Mutating a nanobody against RutC

The target was the putative aminoacrylate peracid reductase RutC, with this sequence: MSQRTLISSGSPFEKTAGYSRAVVDGEFVHVSGTTGYDYSTMKMPEDVGAQVVNALETIKGALAEAGCSLLDVVRARYYVTDRNNVETVFAILGEYFGDIRPAATMVICDLIKDEMKVEIEVTARTV

The starting nanobody, numbered sequentially like the target rather than by an antibody scheme, was: EVQLVESGGGLVQAGGSLRLSCVASGIDFDTSFSAWYRQPPGNERDWVATIDPFDTYYADSVKGRFTVSRDNAKNTLYLQMNSLEPEDTATYYCWDRRHNIWGQGTLVTVSS

Predicted complex (target, then binder):
């Protein structure tokens, strides 16, 4: 029976809420919803574009630690708080995923803190 | 024979630089994913850097100091290590994910 590998990004919420940044389980890597914090400083930029970049760079690190990369992402979900931000978010997602093209969903919804404008979760499949 | 051979390690003073190489023979490197890991003395193997066709990825502890690159014609993966610190002391390994093979490692020792 293979064991699951748990990956941390250093967020204090992981311990508090009982979750991991990512879970490696067989051929799949499940990356938790990730917001735009810079986890080294715990600062959230005001700009939604900067939040998307921070979230994706955090996700990239978690995937790489799990032995995979954005090329392995097959499923993505995007949670955006304001319809007026969608075009900015799309532009940056296109820069990261334009050649990868995972199956994706985007919805407009609230997030758990007022400063959070975007949250991203992905699932990767390793070879 | 299929193998990965790391080289370029050695003793260097803090603040110095080294360039590691990993040459694959018997296989071509997986161009969709190539990575460096390191194992500090008495510790587990840690991820260091990854390169794929679009981007490079770095552990927080090495960002801004290390650069991963690849020369496909030479079937070689590189790690340029600048501003070395004693905490970078480790055996450095490359990993071919497709075939799930590791090299023998090359030792880097950074003295203060």
């Amino acid at each position: 029976m293979s064991q699951r590998t748990l990956i941390s990004s250093g967020s204090p919420f992981e311990k508090t809420a009982g979750y991991s940044r990512a879970v490696v389980d067989g051929e799949f890597v499940h990356v938790s919803g990730t917001t735009g914090y810079d986890y080294s400083t715990m600062k959230m930029p005001e700009d939604v574009g900067a939040q998307v970049v921070n979230a994706l760079e955090t996700i990239k690190g978690a995937l790489a630690e799990a032995g995979c990369s954005l090329l392995d992402v097959v499923r993505a979900r995007y949670y955006v708080t304001d319809r007026n931000n969608v075009e900015t978010v799309f532009a940056i997602l296109g820069e990261y995923f334009g050649d990868i093209r995972p199956a994706a969903t985007m919805v407009i919804c609230d997030l758990i803190k007022d400063e959070m404008k975007v949250e991203i979760e992905v699932t990767a499949r390793t070879v | 024979e299929v193998q990965l051979v790391e080289s370029g390690g050695g003793l260097v003073q803090a603040g110095g630089s080294l360039r590691l190489s990993c040459v694959a023979s018997g296989i071509d490197f997986d161009t969709s994913f190539s990575a460096w890991y390191r194992q500090p003395p008495g510790n587990e193997r840690d991820w260091v850097a990854t390169i794929d066709p679009f981007d490079t990825y770095y552990a927080d502890s090495v960002k801004g100091r290390f650069t991963v690159s690849r020369d496909n014609a030479k079937n070689t993966l590189y790690l340029q290590m600048n501003s070395l610190e004693p905490e970078d002391t480790a055996t450095y390994y490359c990993w071919d994910r497709r075939h799930n093979i590791w090299g023998q490692g090359t030792l880097v020792t950074v003295s203060s």

All structures and effects below were computed, not measured, and remain unverified predictions.

Trial 1 made the mutation D28->T in the nanobody's CDR1, which was expected to hurt. D28 had no lasting contact with the target, yet with threonine there the model could not place the nanobody reliably. The contacts did not explain this result, and the starting design remained the running best.

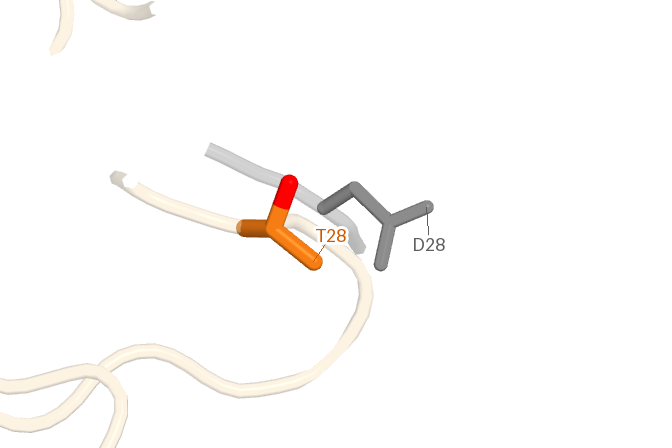
Close-up of D28->T, with no target residue near enough to draw; in all close-ups the old side chain is gray, the new one orange and target residues blue. Only one of the repeated predictions is pictured each time, with dashes for its possible hydrogen bonds; the text goes by what most predictions agree on, which may be fewer bonds.

Trial 2, Y57->T in CDR2, was expected to hurt as well. The tyrosine had rested against the target's K60, A64 and S69 and formed a hydrogen bond to the backbone of L70. With threonine, no dependable binding position emerged. Threonine also has a hydroxyl, but it is probably too short to span that surface and reach the same backbone. The mutation was dropped.

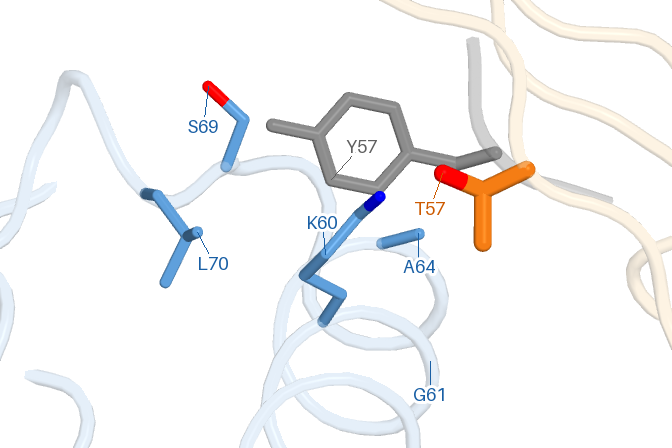
Y57->T with target residues K60, G61, A64, S69 and L70.

In trial 3, CDR2 received D52->I, and the model expected it to hurt. The aspartate had hydrogen-bonded to the target's S69 while lying against L71. Isoleucine might suit a neighbouring leucine, but its side chain cannot accept a hydrogen bond, which may be why the predicted complex became uncertain. D52 stayed.

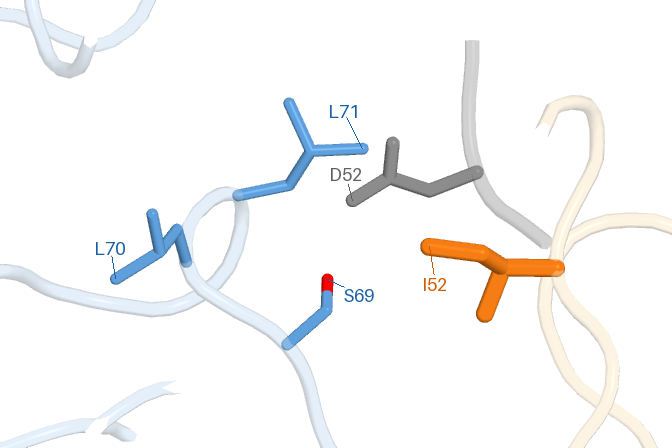
D52->I with target residues S69, L70 and L71.

Trial 4 tested W95->Y in CDR3, a swap expected to hurt. The tryptophan had only grazed the target's G67, and the tyrosine variant had no well-defined placement. So faint a contact hardly accounted for the result. The larger ring may have supported the nanobody's own loops, but that was only an inference. The tryptophan was kept.

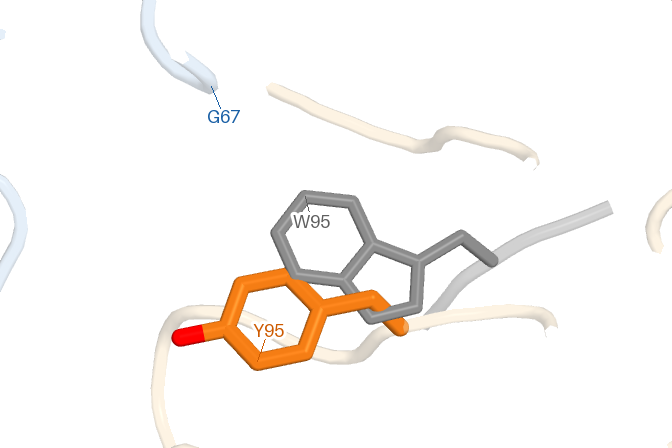
W95->Y with target residue G67.

Trial 5 introduced F33->E in CDR1 and was expected to hurt. The phenylalanine had lain against G67 and C68 in a target loop, and without it the model lost confidence in the complex. Glutamate probably paid a price for bringing a charge onto this uncharged patch, with the target's acidic D72 nearby. The running best was still the starting design.

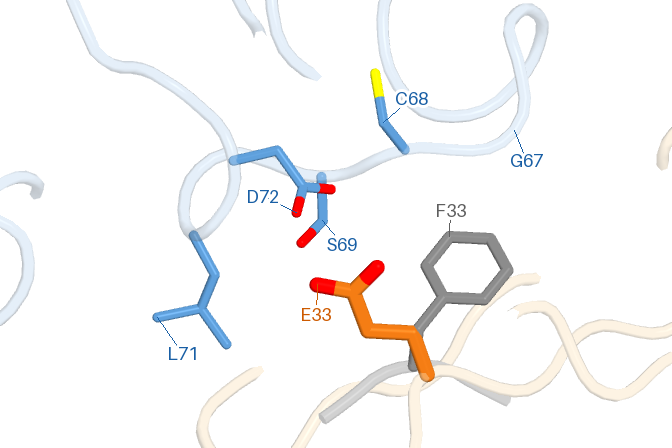
F33->E, laid onto the earlier design's pose, with target residues G67, C68, S69, L71 and D72.

Trial 6 tried F33->L at the same position, and this was expected to help. Where phenylalanine had touched the target's G67 and C68, leucine settled against C68 alone. Elsewhere, an unfavorable close approach between the nanobody's D55 and the target's E57, both negative, disappeared. A smaller, more flexible hydrophobic side chain may have fitted the loop better and let the nanobody shift away from that repulsion. The L33 design became the running best.

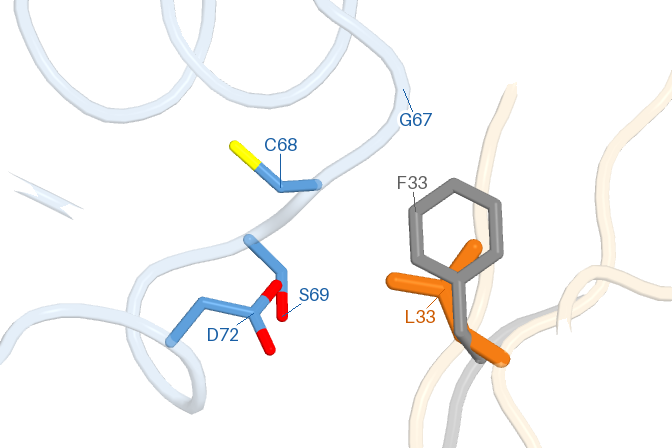
F33->L with target residues G67, C68, S69 and D72.

Trial 7 put Y57->E into the new running best and was expected to hurt badly. The tyrosine had covered the target's K60, A64 and S69 and bonded to the L70 backbone, whereas the glutamate variant could not be positioned with confidence. Glutamate could in principle pair with K60, but it offers no broad flat face and cannot donate a hydrogen bond when charged. As with threonine, the ring seemed to be missed, and Y57 was retained.

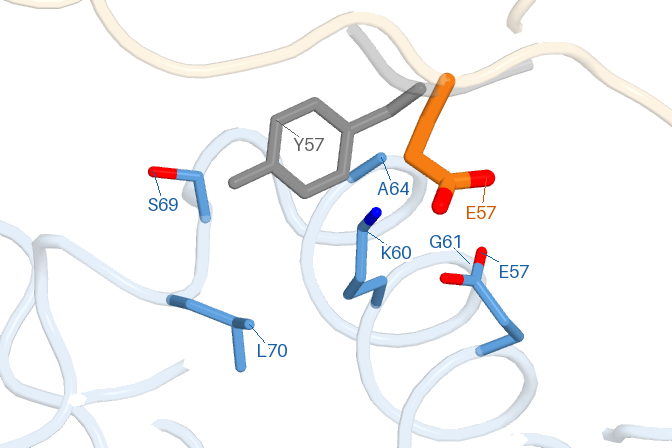
The nanobody's Y57->E with target residues E57, K60, G61, A64, S69 and L70.

For trial 8 the mutation was D55->F in CDR2, which was expected to help greatly. The aspartate had formed a salt bridge with the target's K60. Phenylalanine gave that up and nestled against L70 and Y96, two helical residues of the target, while the backbone of the nanobody's T56 gained a hydrogen bond to K60. An exposed salt bridge is often worth little because water competes for both charges, so burying a ring against nonpolar side chains was probably the better trade, especially as K60 still had a partner. F55 joined L33 in the running best.

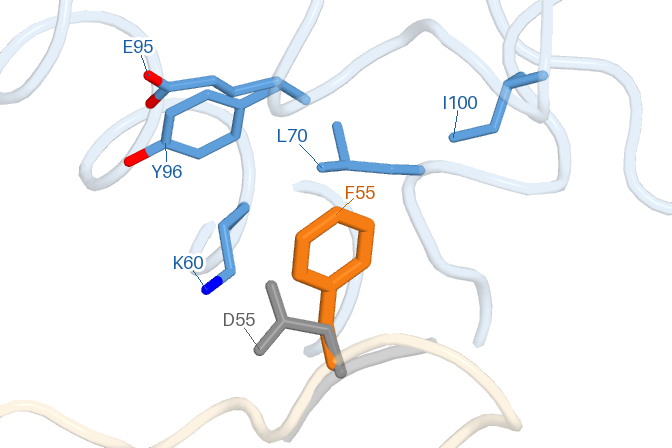
D55->F with target residues K60, L70, E95, Y96 and I100.

Trial 9, S34->V in CDR1, was expected to make little difference. Neither serine nor valine kept up any contact with the target. Although the position followed directly after L33, the added hydrophobic bulk apparently had no target surface to cover. The serine was left in place.

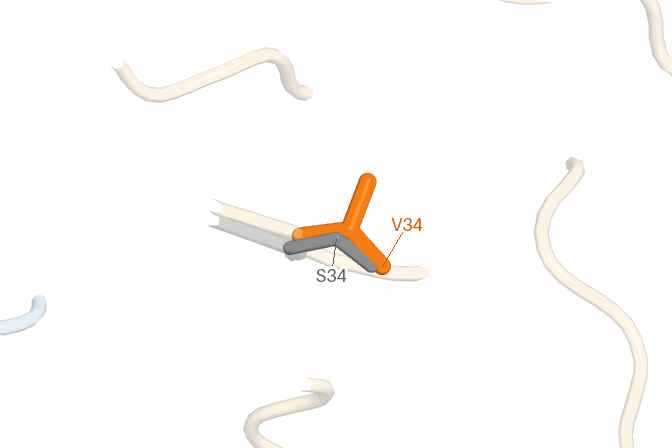
S34->V, with no target residue near enough to draw.

Trial 10 changed CDR1 by F29->L, with essentially no effect expected. The side chain made no persistent target contact before or after, and one hydrophobic residue seemed to serve about as well as the other. The running best kept F29.

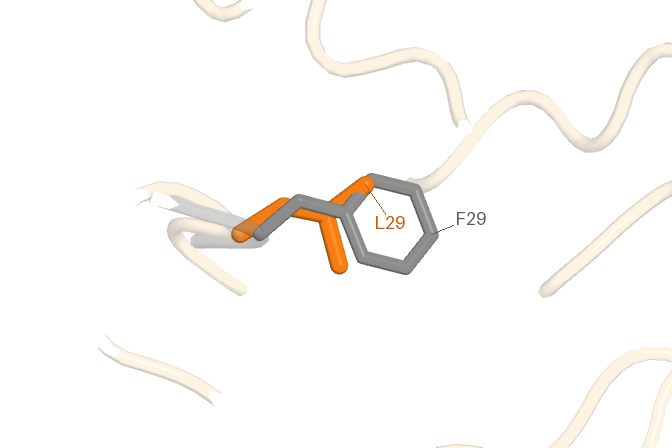
F29->L, with no target residue near enough to draw.

The mutation in trial 11, T56->V in CDR2, was expected to hurt. The hydrogen bond to the target's K60 came from the residue's backbone and survived the swap, so the contacts left the decline unexplained. Valine has nearly the shape of threonine but lacks its hydroxyl, which may have mattered for exposure to water or for the loop's conformation. T56 stayed.

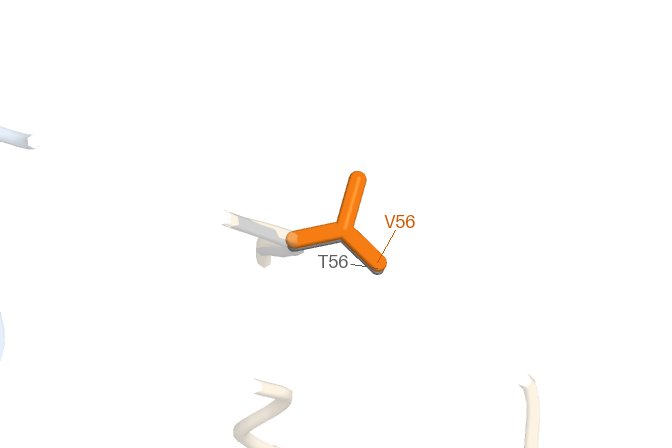
T56->V, with no target residue near enough to draw.

In trial 12, R97->L in CDR3 was expected to hurt severely. The arginine had made a salt bridge with the target's D72 and a hydrogen bond to the backbone of G67. Leucine's side chain can do neither, and the model found no convincing arrangement of the two proteins. Unlike the charge pair surrendered in trial 8, this one seemed to act as an anchor, and nothing evidently took its place. The arginine was kept.

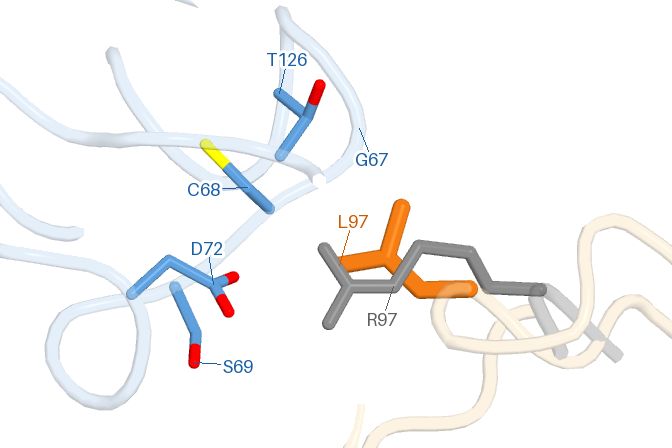
R97->L with target residues G67, C68, S69, D72 and T126.

Trial 13 shortened a CDR1 side chain with L33->V, which the model expected to hurt. In the running best, leucine lay against the target's C68 and S69, whereas valine only brushed S69 and L71. The nanobody's D52 gained some packing against S69, but not enough to compensate. Taken with the phenylalanine and glutamate results, this suggested that the site favored a medium-sized hydrophobic residue long enough to reach C68. Leucine remained.

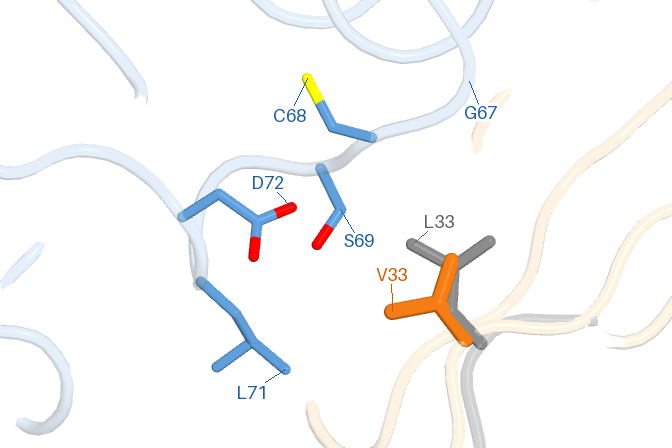
L33->V with target residues G67, C68, S69, L71 and D72.

Trial 14 made D52->V in CDR2, and it was expected to hurt a great deal. The aspartate had bonded to the target's S69 and touched L71, while the valine variant had no reliable placement. Like isoleucine, valine is nonpolar and branched next to the backbone. Both results pointed to a need for the hydrogen bond, although an awkward fit could also have contributed. D52 was again retained.

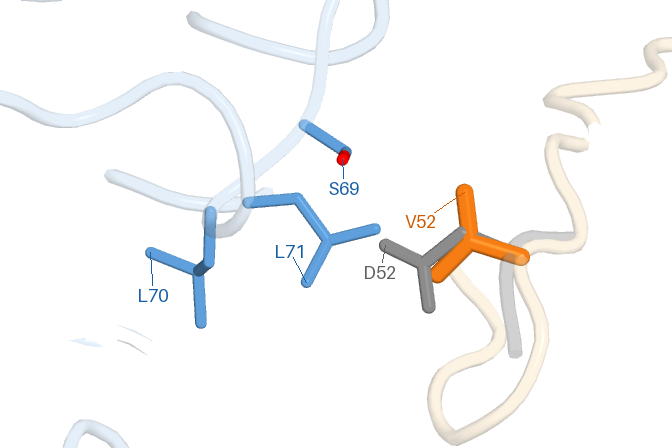
D52->V, laid onto the earlier design's pose, with target residues S69, L70 and L71.

Trial 15 tested Y57->L in CDR2, which was expected to hurt substantially. In place of tyrosine's packing on the target's K60, A64 and S69 and its bond to the L70 backbone, the model gave only an uncertain complex. Hydrophobicity alone had now fallen short here, as had a short hydroxyl side chain and a negative charge. The site seemed to call for tyrosine's combination of a broad ring and a polar tip, so the running best did not change.

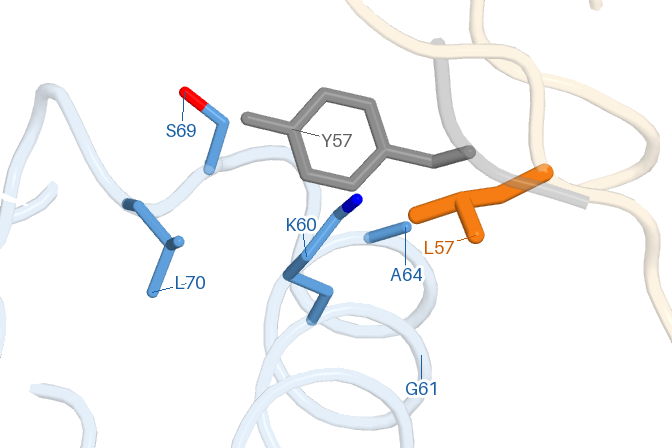
Y57->L with target residues K60, G61, A64, S69 and L70.

Trial 16 brought S32->D into CDR1, a mutation expected to help. Serine had made no consistent target contact, and aspartate came only lightly against the target's L71. That glancing touch between a charged and a nonpolar side chain did not explain the gain, though an effect on the shape of CDR1 was possible. D32 was carried into the running best alongside L33 and F55.

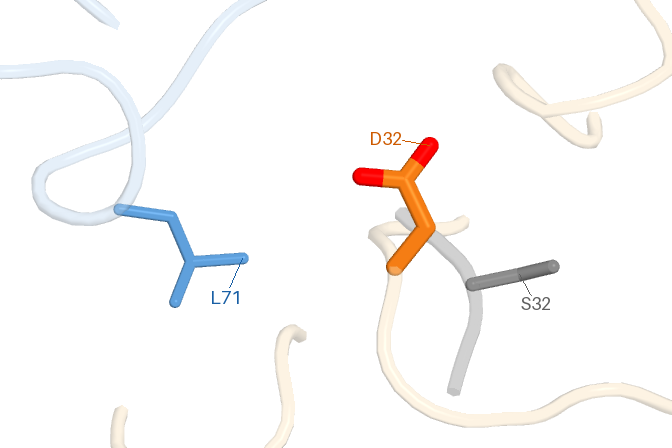
S32->D with target residue L71.

Trial 17, F54->I in CDR2, was expected neither to help nor to hurt appreciably. Phenylalanine had rested on the target's L71 and D99, and isoleucine kept only the L71 contact. This suggested that nonpolar cover for L71 was the useful part and that the ring's contact with D99 added little. With no gain, F54 stayed.

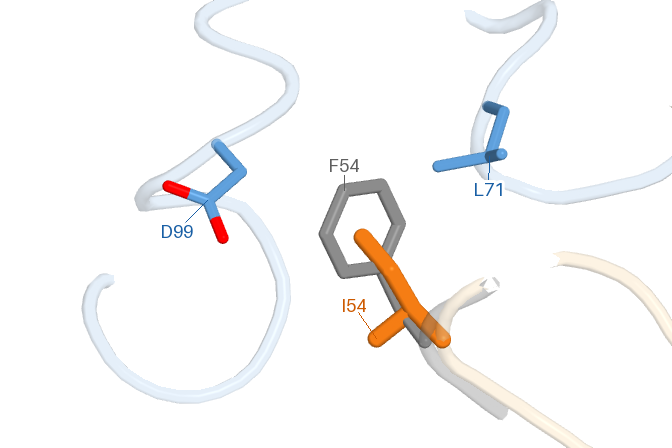
F54->I with target residues L71 and D99.

The best design overall was the one from trial 16, carrying S32->D, F33->L and D55->F. It was predicted to be far better than the starting nanobody, and its interface was modelled with confidence. Its sequence was: EVQLVESGGGLVQAGGSLRLSCVASGIDFDTDLSAWYRQPPGNERDWVATIDPFFTYYADSVKGRFTVSRDNAKNTLYLQMNSLEPEDTATYYCWDRRHNIWGQGTLVTVSS

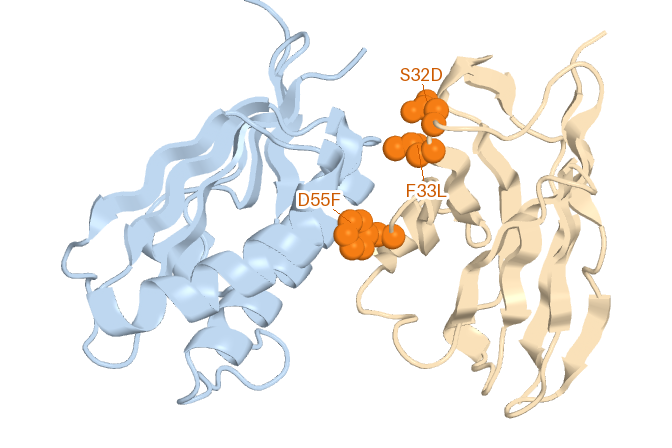
The whole final complex, with the target pale blue, the nanobody pale orange and the side chains that differ from the start as orange spheres.

The predictions favored a binder that gripped the target's G67 to S69 loop and the neighbouring helices, mainly through CDR2. On the nanobody, they favored tyrosine at 57 to cover the target's K60, A64 and S69 and bond to the L70 backbone, aspartate at 52 to bond to S69, and arginine at 97 to pair with D72. Around these, they favored nonpolar side chains: phenylalanine at 55 against the target's L70 and Y96, leucine at 33 against C68 and S69, and either phenylalanine or isoleucine at 54 over L71. The nanobody's T56 backbone held the target's K60, and its framework W47 lay on A64 and E65, although W47 was never varied.

The changes to avoid, by these predictions, were nonpolar replacements at nanobody positions 52 and 97, loss of the tyrosine at 57, and a negative or too short side chain at 33. At 55, the salt bridge appeared less valuable than hydrophobic packing. The model also preferred D28, D32, T56 and W95 to the alternatives tried, for reasons the contacts did not reveal, while the swaps at 29 and 34 made little difference.